Designing an antibody Fv against a DUF2493 domain-containing protein

The site on this DUF2493 domain-containing protein mixes hydrophobic side chains with lysines and other polar groups, across helices, strands and loops. A binder has to cover the oily parts while finding partners for any charges and hydrogen-bonding groups it buries. All structures and binding effects described here are computed, not measured.

Target: MKVGIVGGDSSYINIVDEILDKLIKDSGVYLFTMFSAGIKGSIHTEPSLAQQYSALRGIPCVRKEYTSLDKLIQGICKEVDYLIILNDKSQPIKRLFMSYKQTGKHGSIIEI

Starting Fv: VH: QVQLQQPGAELVKPGASVKLSCKASGYDLTDSFIHWVKQRPGHGLEWIGEISMLYGRTNYNEKIQKKATLTADKSSSTAFMQLSSLTSEDSAVYYCARLDADLALDVWGAGTTVTVSS VL: DILLTQSPAILSVSPGERVSFSCRASQSVFKNLHWYQQRTNGSPRLLIKYATELESGIPSRFSGSGSGTDFTLSINSVESEDIANYYCQQFIFLRATFGSGTKLEIK

In silico complex, binder last:
């Protein structure tokens, strides 16, 4: 199962634990691959929450770079089976959520 | 200003079907979801389901007997709910509501009162 | 599915009193909980988003608190226009569930 995480920082590691524990309990799936997405050419000061969670918990992580926000949103909606959104109420996050909701796939939204 | 327009009342016989409309007016949202909510007299709010105005994709409340079929006509900005095999338990006010970008139901219709009687 | 239990079913208070409405979720919904007001013969009205965020145009006497499983809606000083039913609603996992409701009455 490919789990995307968008937004947040390492202070949300325990919340990701809670979400994945519940997902295991509800679905019976326990093999995950984390999915991390970025915009090509963006300046990054730290790894994404997905990459940090992968490193800390020993779960495989796939990273993809996209040429625009629109392509990133399309890519996430195509690739991800379960999306975790750390919602900072920014326009990119609101656009991503609304697009992802149109797929009918499951996910979690955490207000930050 | 976005408004959701619903007919005020529908009187139907047991065993019949009814199709309720929810017409959006004002400026906005080709990618919105319309939710449907039931309220029997003296009871609380019961979520029936949602429909995408963009793609027609539906999600229904799995905990209740399916009586409703949701459809949408994007060109007229109208959502529909068909209720089938009506009984007295289906007598209620039925609301439609718009889902906003914060996942709250920020705009509500006035509701349609459905009365199922002999 | 997540069950939302509101208590008490009926609150009866005097004008000017502080009142609190309780909503309990059967499992954690984090802060993904909204509050609605429904006056007699009216449609529901959104009061509070994300447990604590007051909706635009709602009087400042309304406030919300909580996260996880226990949530509270409060009215500082109840006014006669506040006579209504109050519902909590959760939206985690891309589905909606309403609470059982609490009726506010003024003595």
């Amino acid at each position: 199962m490919k789990v995307g995480i968008v937004g947040g920082d390492s202070s949300y590691i325990n919340i990701v634990d809670e979400i994945l524990d519940k997902l295991i309990k509800d679905s019976g799936v326990y093999l995950f691959t984390m999915f991390s997405a970025g915009i090509k050419g963006s300046i990054h000061t730290e790894p994404s929450l997905a990459q940090q969670y992968s490193a800390l918990r020993g779960i495989p992580c796939v990273r993809k770079e996209y040429t625009s926000l629109d392509k990133l949103i399309q890519g996430i909606c195509k690739e991800v089976d379960y999306l975790i959104i750390l919602n900072d109420k920014s326009q990119p996050i609101k656009r991503l959520f609304m697009s992802y909701k149109q797929t009918g796939k499951h996910g979690s939204i955490i207000e930050i | 200003q976005v408004q959701l327009q619903q007919p005020g009342a529908e009187l139907v016989k047991p065993g019949a079907s009814v199709k309720l409309s929810c017409k959006a007016s004002g400026y906005d949202l080709t990618d919105s979801f319309i939710h449907w909510v039931k309220q029997r007299p003296g009871h609380g709010l019961e979520w029936i389901g949602e429909i995408s105005m963009l793609y027609g994709r539906t999600n229904y409340n799995e905990k209740i007997q399916k009586k409703a079929t949701l459809t949408a006509d994007k060109s007229s900005s109208t959502a529909f709910m068909q209720l089938s095999s009506l009984t007295s338990e289906d007598s209620a006010v039925y609301y439609c509501a718009r889902l906003d970008a914060d996942l709250a139901l920020d705009v509500w219709g006035a509701g349609t009162t459905v009365t199922v009687s002999s | 599915d997540i069950l939302l239990t509101q208590s008490p079913a009926i609150l009866s208070v005097s004008p000017g009193e502080r009142v609190s409405f309780s909503c309990r979720a059967s499992q954690s919904v984090f802060k993904n909980l909204h509050w609605y007001q429904q006056r007699t013969n009216g449609s529901p009205r959104l009061l509070i988003k994300y447990a604590t965020e007051l909706e635009s145009g709602i009087p400042s006497r309304f406030s919300g608190s909580g996260s996880g499983t226990d949530f509270t809606l409060s009215i500082n000083s109840v006014e006669s226009e506040d006579i209504a039913n109050y519902y909590c609603q959760q939206f985690i996992f891309l589905r909606a569930t309403f609470g059982s409701g609490t009726k506010l009455e003024i003595k």

H: and L: mark the antibody's heavy and light chains, numbered sequentially along each chain. Residues without a prefix, such as histidine H106, belong to the target. Each mutant is built on and compared with the parent, the best design so far.

1. What do H:F33I and L:I92L do together? H:F33, in CDR-H1, rests against helix residues K101 and Q102, while L:I92, in CDR-L3, has no lasting target contact. Prediction: the pair is advantageous and becomes the parent. H:I33 keeps the same partners, and L:L92 forms a backbone-to-backbone hydrogen bond with strand residue I109. Other contacts come and go nearby. Pairing with the strand may help, but neither change is tested alone.

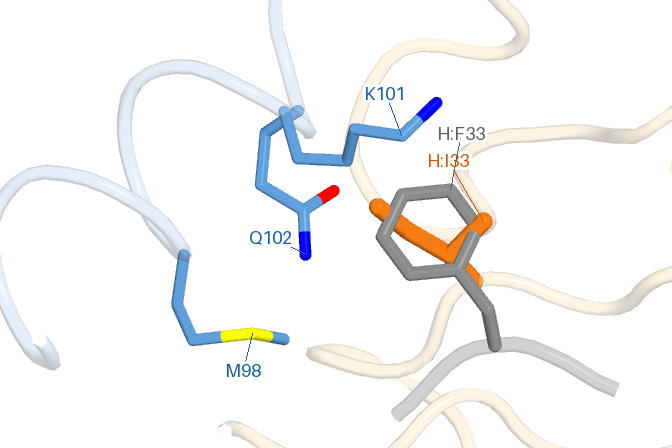
H:F33I beside target M98, K101 and Q102, with the old side chain gray, the new one orange and target residues blue. Only one of the repeated predictions is pictured each time, with dashes for its possible hydrogen bonds; some don't hold up in repeat predictions, and the text doesn't count them.

2. What follows from L:R95V? This CDR-L3 arginine only grazes H106 in a target loop. Prediction: the change is neutral, and the parent stays. Valine makes no steady contact, so the arginine probably contributes little directly.

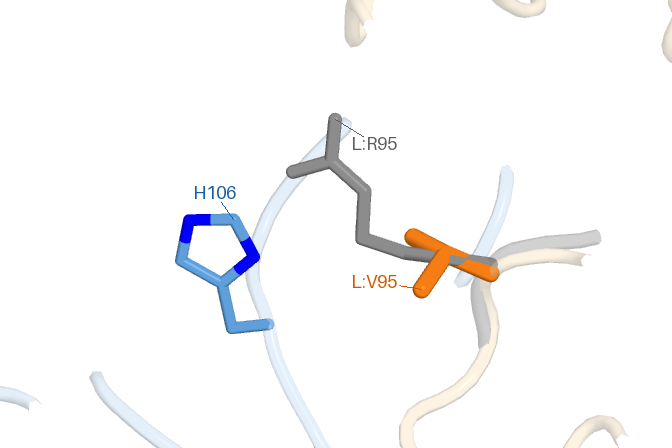
L:R95V with target H106.

3. How does the site respond to L:N32R with L:L92F? L:N32, in CDR-L1, and the backbone of L:L92 both hydrogen-bond to the backbone of I109. Prediction: the mutant scores far below the parent and is dropped. No reliable bound structure emerges. Larger side chains may crowd the approach to the strand, though either change could be responsible.

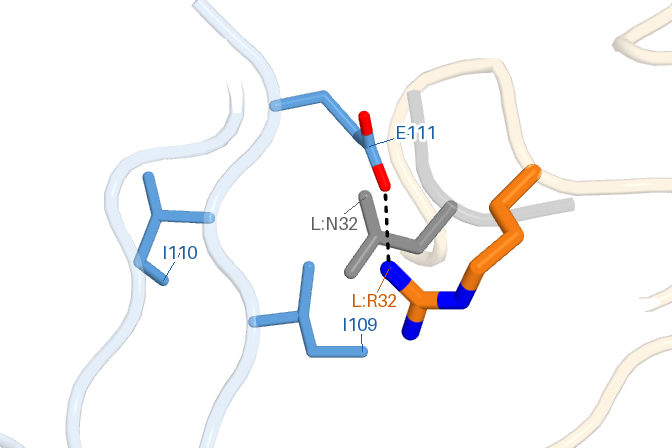
L:N32R near target I109, I110 and E111.

4. What is the effect of H:D102W and L:F93E? H:D102, in CDR-H3, makes a salt bridge with K94, and L:F93, in CDR-L3, lies against K22 and S108. Prediction: the pair diminishes binding and is set aside. Tryptophan leans on K89 and K94 without balancing their charge, while glutamate forms a salt bridge with K22 but leaves S108. The new ion pair apparently does not make up for the lost one and the missing phenyl ring.

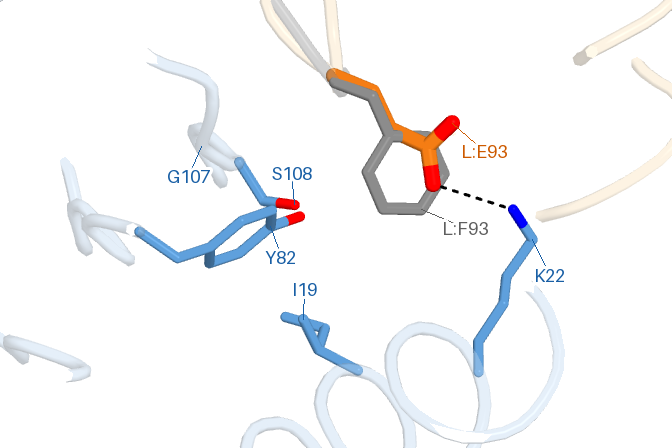
L:F93E among target I19, K22, Y82, G107 and S108.

5. How do H:D102E and L:F30Q fare? H:D102 pairs with K94, and L:F30, in CDR-L1, covers I15 and I110. Prediction: the combination is severely damaging and is discarded. The model cannot place the antibody with confidence. Glutamate preserves the charge, so suspicion falls more on the polar glutamine, a poor chemical match for isoleucines.

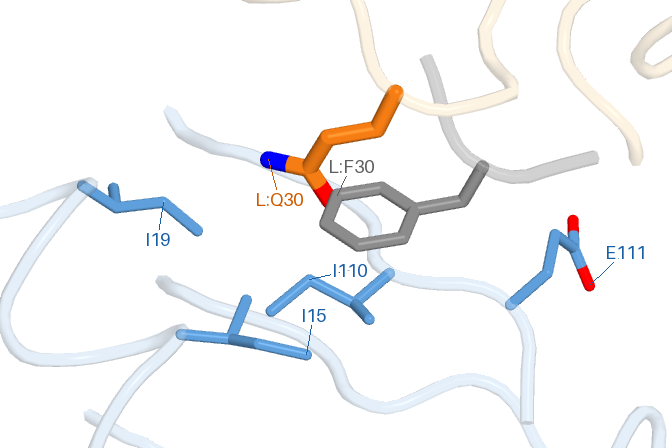
L:F30Q near target I15, I19, I110 and E111.

6. What happens with the amides of H:L54Q and L:F93N? H:L54, in CDR-H2, sits against Q102, and L:F93 against K22 and S108. Prediction: the pair is expected to hurt, so the parent stands. H:Q54 only brushes Q102, and L:N93 has just a faint contact with G107. Both seem to give up nonpolar contact without earning a hydrogen bond in return.

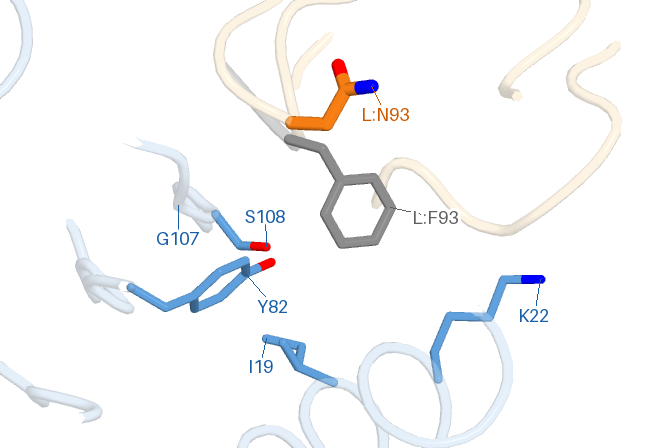
L:F93N among target I19, K22, Y82, G107 and S108.

7. What does H:D102E do alongside L:L94F? H:D102 holds the salt bridge to K94. L:L94, in CDR-L3, touches F97, Y100, G107 and I109, and its backbone hydrogen-bonds to K101. Prediction: the pair boosts binding, and both changes enter the parent. Glutamate keeps the salt bridge. Phenylalanine loses the hydrogen bond but retains the other neighbours and also lies against K101, H106 and S108. The ring plausibly fills the space between helix and strand better, although its share is not isolated. Glutamate's acceptability here also points to L:F30Q as the trouble in mutant 5.

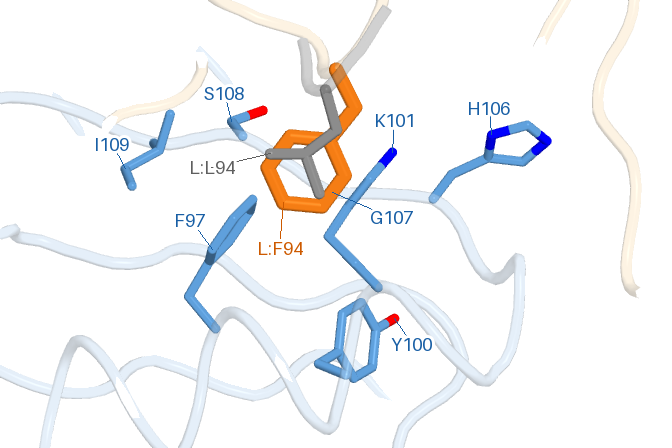
L:L94F among target F97, Y100, K101, H106, G107, S108 and I109.

8. Does branching matter in H:L99I? The CDR-H3 leucine is in light contact with F97 and K101. Prediction: the change is tolerated, with no clear gain, and is not kept. Isoleucine settles against F97, and H:E102 reaches K89. Either aliphatic shape seems adequate here.

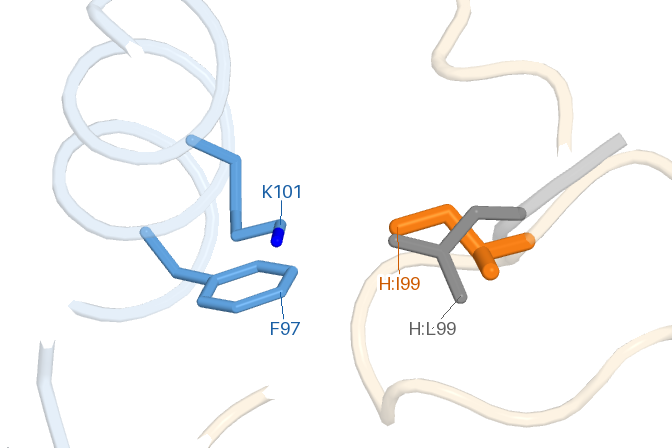
H:L99I beside target F97 and K101.

9. What comes of H:S52L with L:F94T? H:S52, in CDR-H2, hydrogen-bonds to both the backbone and side chain of Q102, while L:F94 spans helix and strand from F97 to I109. Prediction: the pair is strongly deleterious and is rejected. There is no dependable pose to inspect. Leucine may crowd Q102, and threonine is probably too small to stand in for the ring.

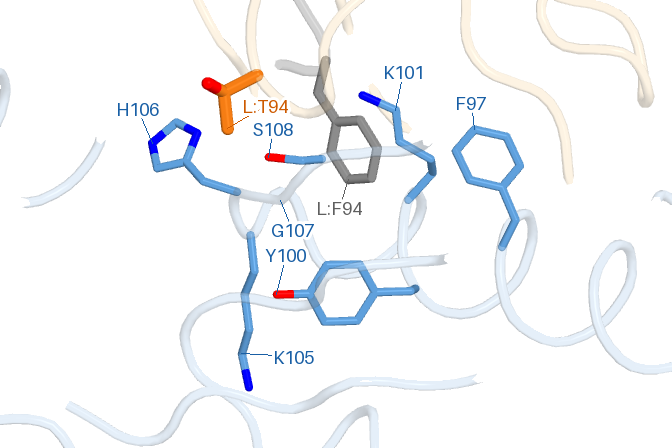
L:F94T, laid onto the parent's pose, with target F97, Y100, K101 and K105 to S108.

10. What about L:F94T paired with H:E102Q? L:F94 lies between helix and strand, and H:E102 forms the salt bridge with K94. Prediction: this mutant scores far below the parent, which remains in place. L:T94 touches and hydrogen-bonds to H106 alone, and H:Q102 turns to hydrogen-bond with E111. L:F93 shifts toward F97 and K101, while L:F30 loses I15. The new hydrogen bonds appear to be poor compensation for the ring and the charge, whose separate costs are unknown.

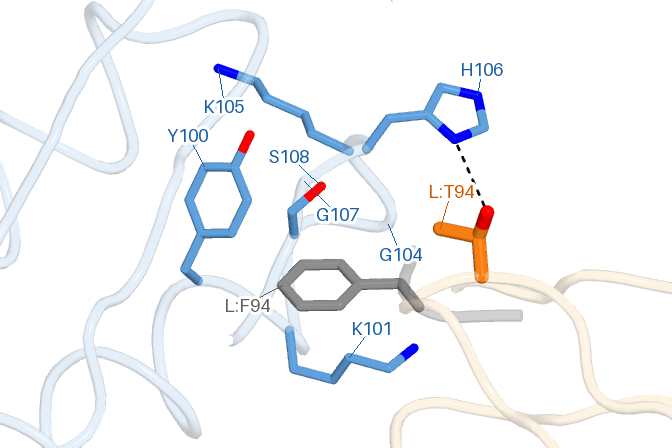
L:F94T with target Y100, K101 and G104 to S108.

11. What does H:L103N do alone? This CDR-H3 leucine contacts the hydrophobic F97 and I109. Prediction: the change is beneficial and is carried forward. Asparagine stays against F97 but loses I109 in this model, and H:L99 closes on K101. No new hydrogen bond appears, and the contacts do not readily explain the gain.

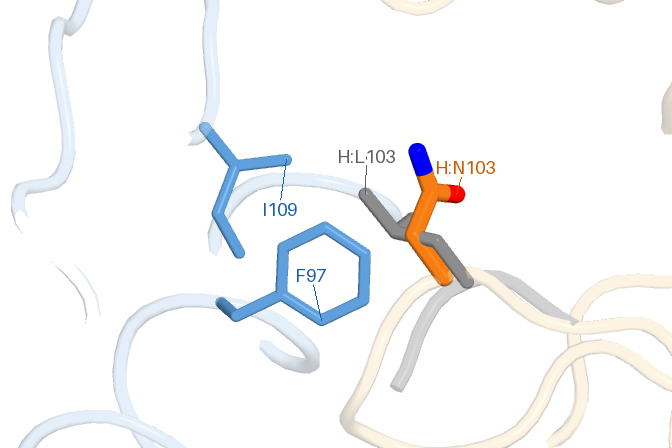
H:L103N beside target F97 and I109.

12. How do L:F93Y and L:F94I compare with the two phenylalanines? L:F93 touches K22 and S108, and L:F94 reaches across F97, Y100, K101 and H106 to I109. Prediction: binding is diminished, and the parent is retained. Tyrosine keeps only K22. Isoleucine contacts K101 and G107, with a backbone hydrogen bond to K101, but misses F97, Y100 and I109. Hydrophobicity alone may be insufficient at L:94, though the tyrosine could share the blame.

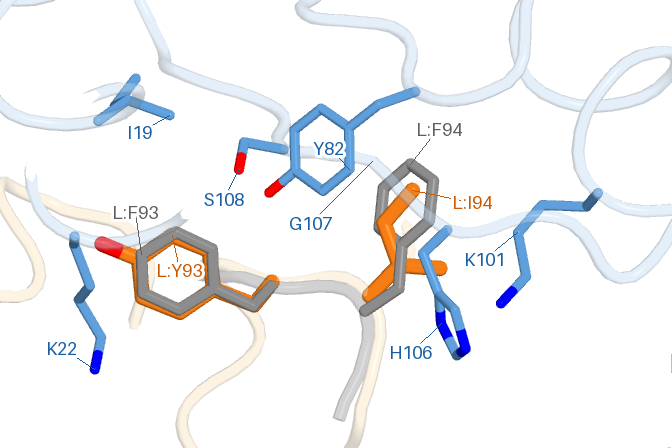
L:F94I and L:F93Y among target I19, K22, Y82, K101, H106, G107 and S108.

13. What results from H:S52G with H:A104Y? H:S52 hydrogen-bonds to Q102, whereas H:A104, in CDR-H3, has no regular target contact. Prediction: the pair is expected to help and becomes the new parent. Glycine hardly meets Q102, but the backbones of H:S32 and H:M53 now hydrogen-bond to it. Removing the serine side chain may let Q102 nestle closer to the loops. H:Y104 makes no steady target contact, so any contribution from it is probably indirect, and the two effects cannot be separated.

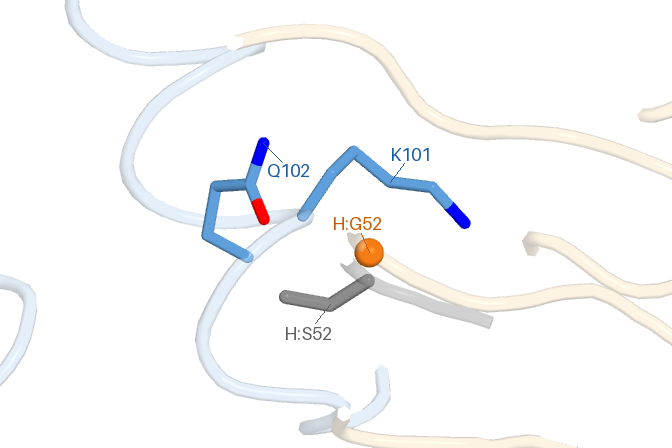
H:S52G beside target K101 and Q102.

14. Where do H:I33T and H:L99I leave the design? H:I33 rests on K101 and Q102, and H:L99 on F97 and K101. Prediction: the pair is neutral and is not adopted. Threonine keeps only K101, and isoleucine only F97. H:N103 gains a hydrogen bond to E111, while H:D31 loses its backbone bond to Q102. These and other shifts may roughly cancel.

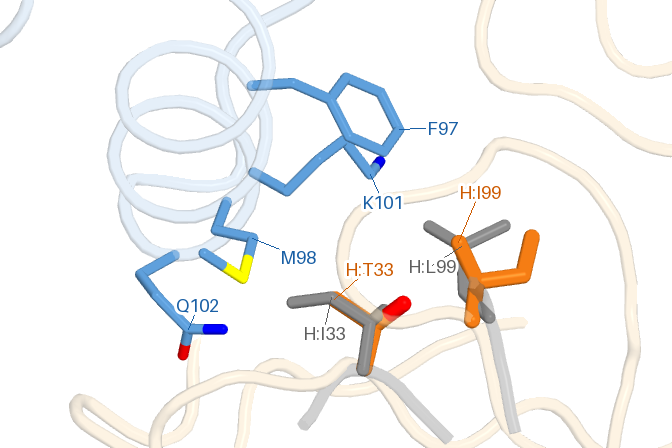
H:I33T and H:L99I with target F97, M98, K101 and Q102.

15. How is H:L99R received? The leucine lies against F97 and the side chain of K101. Prediction: this single change is highly damaging and is not kept. Arginine loses F97 and puts its positive charge close to K101, and H:E102 lies less closely against K89 and K94. Since isoleucine is tolerated here, charge repulsion is the likely cause, perhaps compounded by bulk.

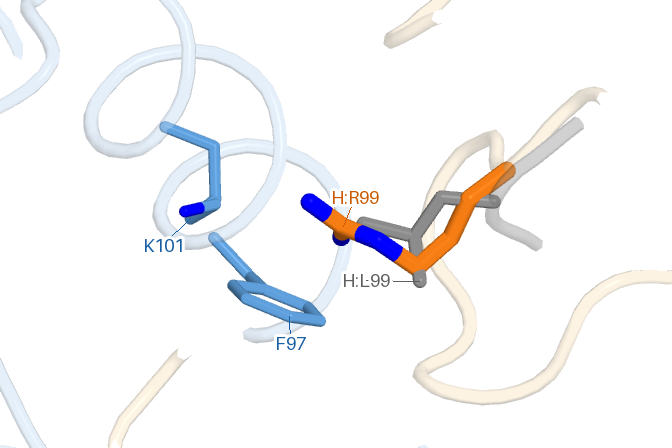
H:L99R beside target F97 and K101.

16. What difference does H:L54Y make? The leucine touches Q102 and hydrogen-bonds to it through the backbone. Prediction: the change is tolerated without improving on the parent, which stays. Tyrosine preserves both interactions. A backbone bond needs no particular side chain, and either residue can apparently supply the contact that glutamine mostly lost in mutant 6.

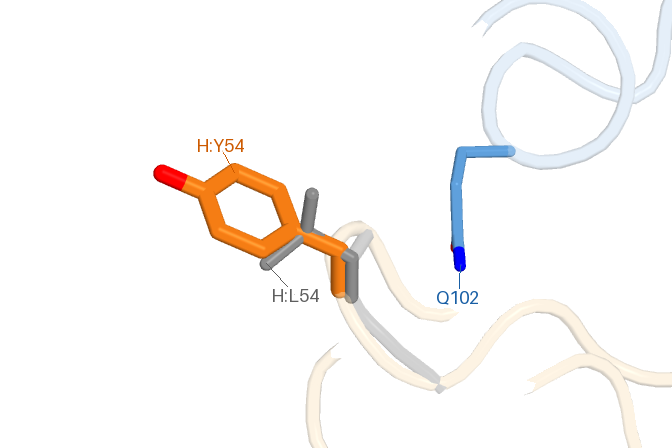
H:L54Y beside target Q102.

17. What do the rings of H:G52H and L:L92F bring? H:G52 scarcely contacts Q102, while L:L92 pairs with the I109 backbone and touches I110. Prediction: the mutant scores far below the parent and is dropped. Histidine presses against Q102, which loses its hydrogen bonds to the H:S32 and H:M53 backbones. Phenylalanine touches I19, S108, I109 and I110 but gives up the backbone pairing. Added bulk seems to displace hydrogen bonds at both places, though neither change is isolated.

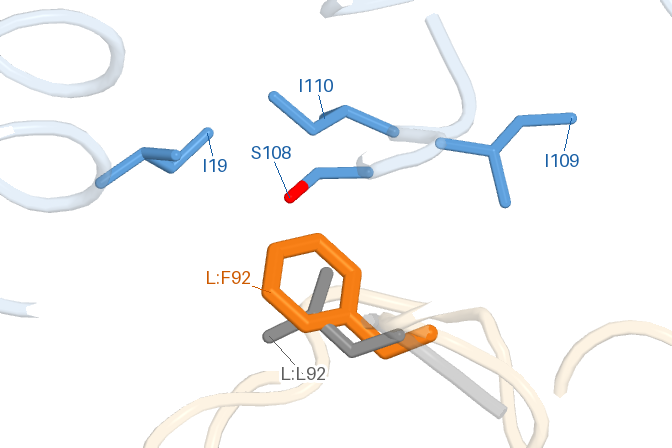
L:L92F among target I19, S108, I109 and I110.

The best design overall is mutant 13, which carries H:F33I, H:S52G, H:D102E, H:L103N, H:A104Y, L:I92L and L:L94F. It is predicted to bind far better than the starting Fv, with a confidently modelled interface.

Final Fv: VH: QVQLQQPGAELVKPGASVKLSCKASGYDLTDSIIHWVKQRPGHGLEWIGEIGMLYGRTNYNEKIQKKATLTADKSSSTAFMQLSSLTSEDSAVYYCARLDAENYLDVWGAGTTVTVSS VL: DILLTQSPAILSVSPGERVSFSCRASQSVFKNLHWYQQRTNGSPRLLIKYATELESGIPSRFSGSGSGTDFTLSINSVESEDIANYYCQQFLFFRATFGSGTKLEIK

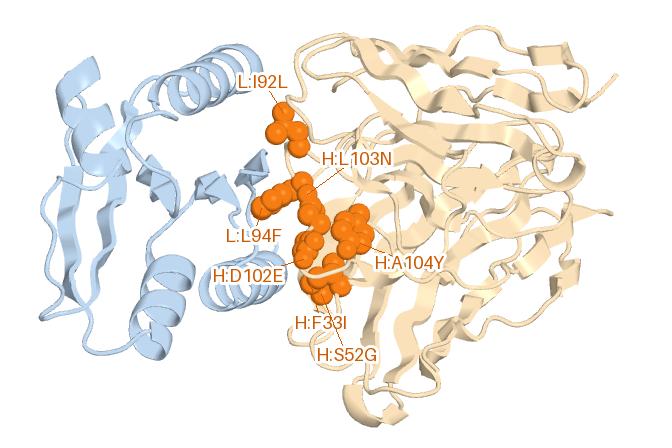
The final complex, with the target pale blue, the binder pale orange and side chains that differ from the start as orange spheres.

For this target, the predictions favor aromatic cover on the light-chain side: phenylalanine at L:94 between the F97 helix and the I109 strand, at L:93 against K22 and S108, and at L:30 over I15 and I110. They also favor hydrogen bonds to the I109 backbone from L:N32 and L:L92.

On the heavy-chain side, they favor glycine at H:52, leaving room for backbone groups to surround Q102, with leucine or tyrosine at H:54. Near F97 and K101, leucine or isoleucine suits H:99, and asparagine is preferred to leucine at H:103 for unclear reasons. Acids meet the lysines in the final model: H:E102 pairs with K89 and K94, and the unvaried H:E50 and L:E53 pair with K101 and K89 respectively.

The clearest thing to avoid is arginine at H:99, next to K101. On the less direct evidence of paired changes, the predictions also disfavor bulk at H:52, L:32 and L:92, loss of the acid at H:102, and smaller or more polar replacements for those light-chain phenylalanines.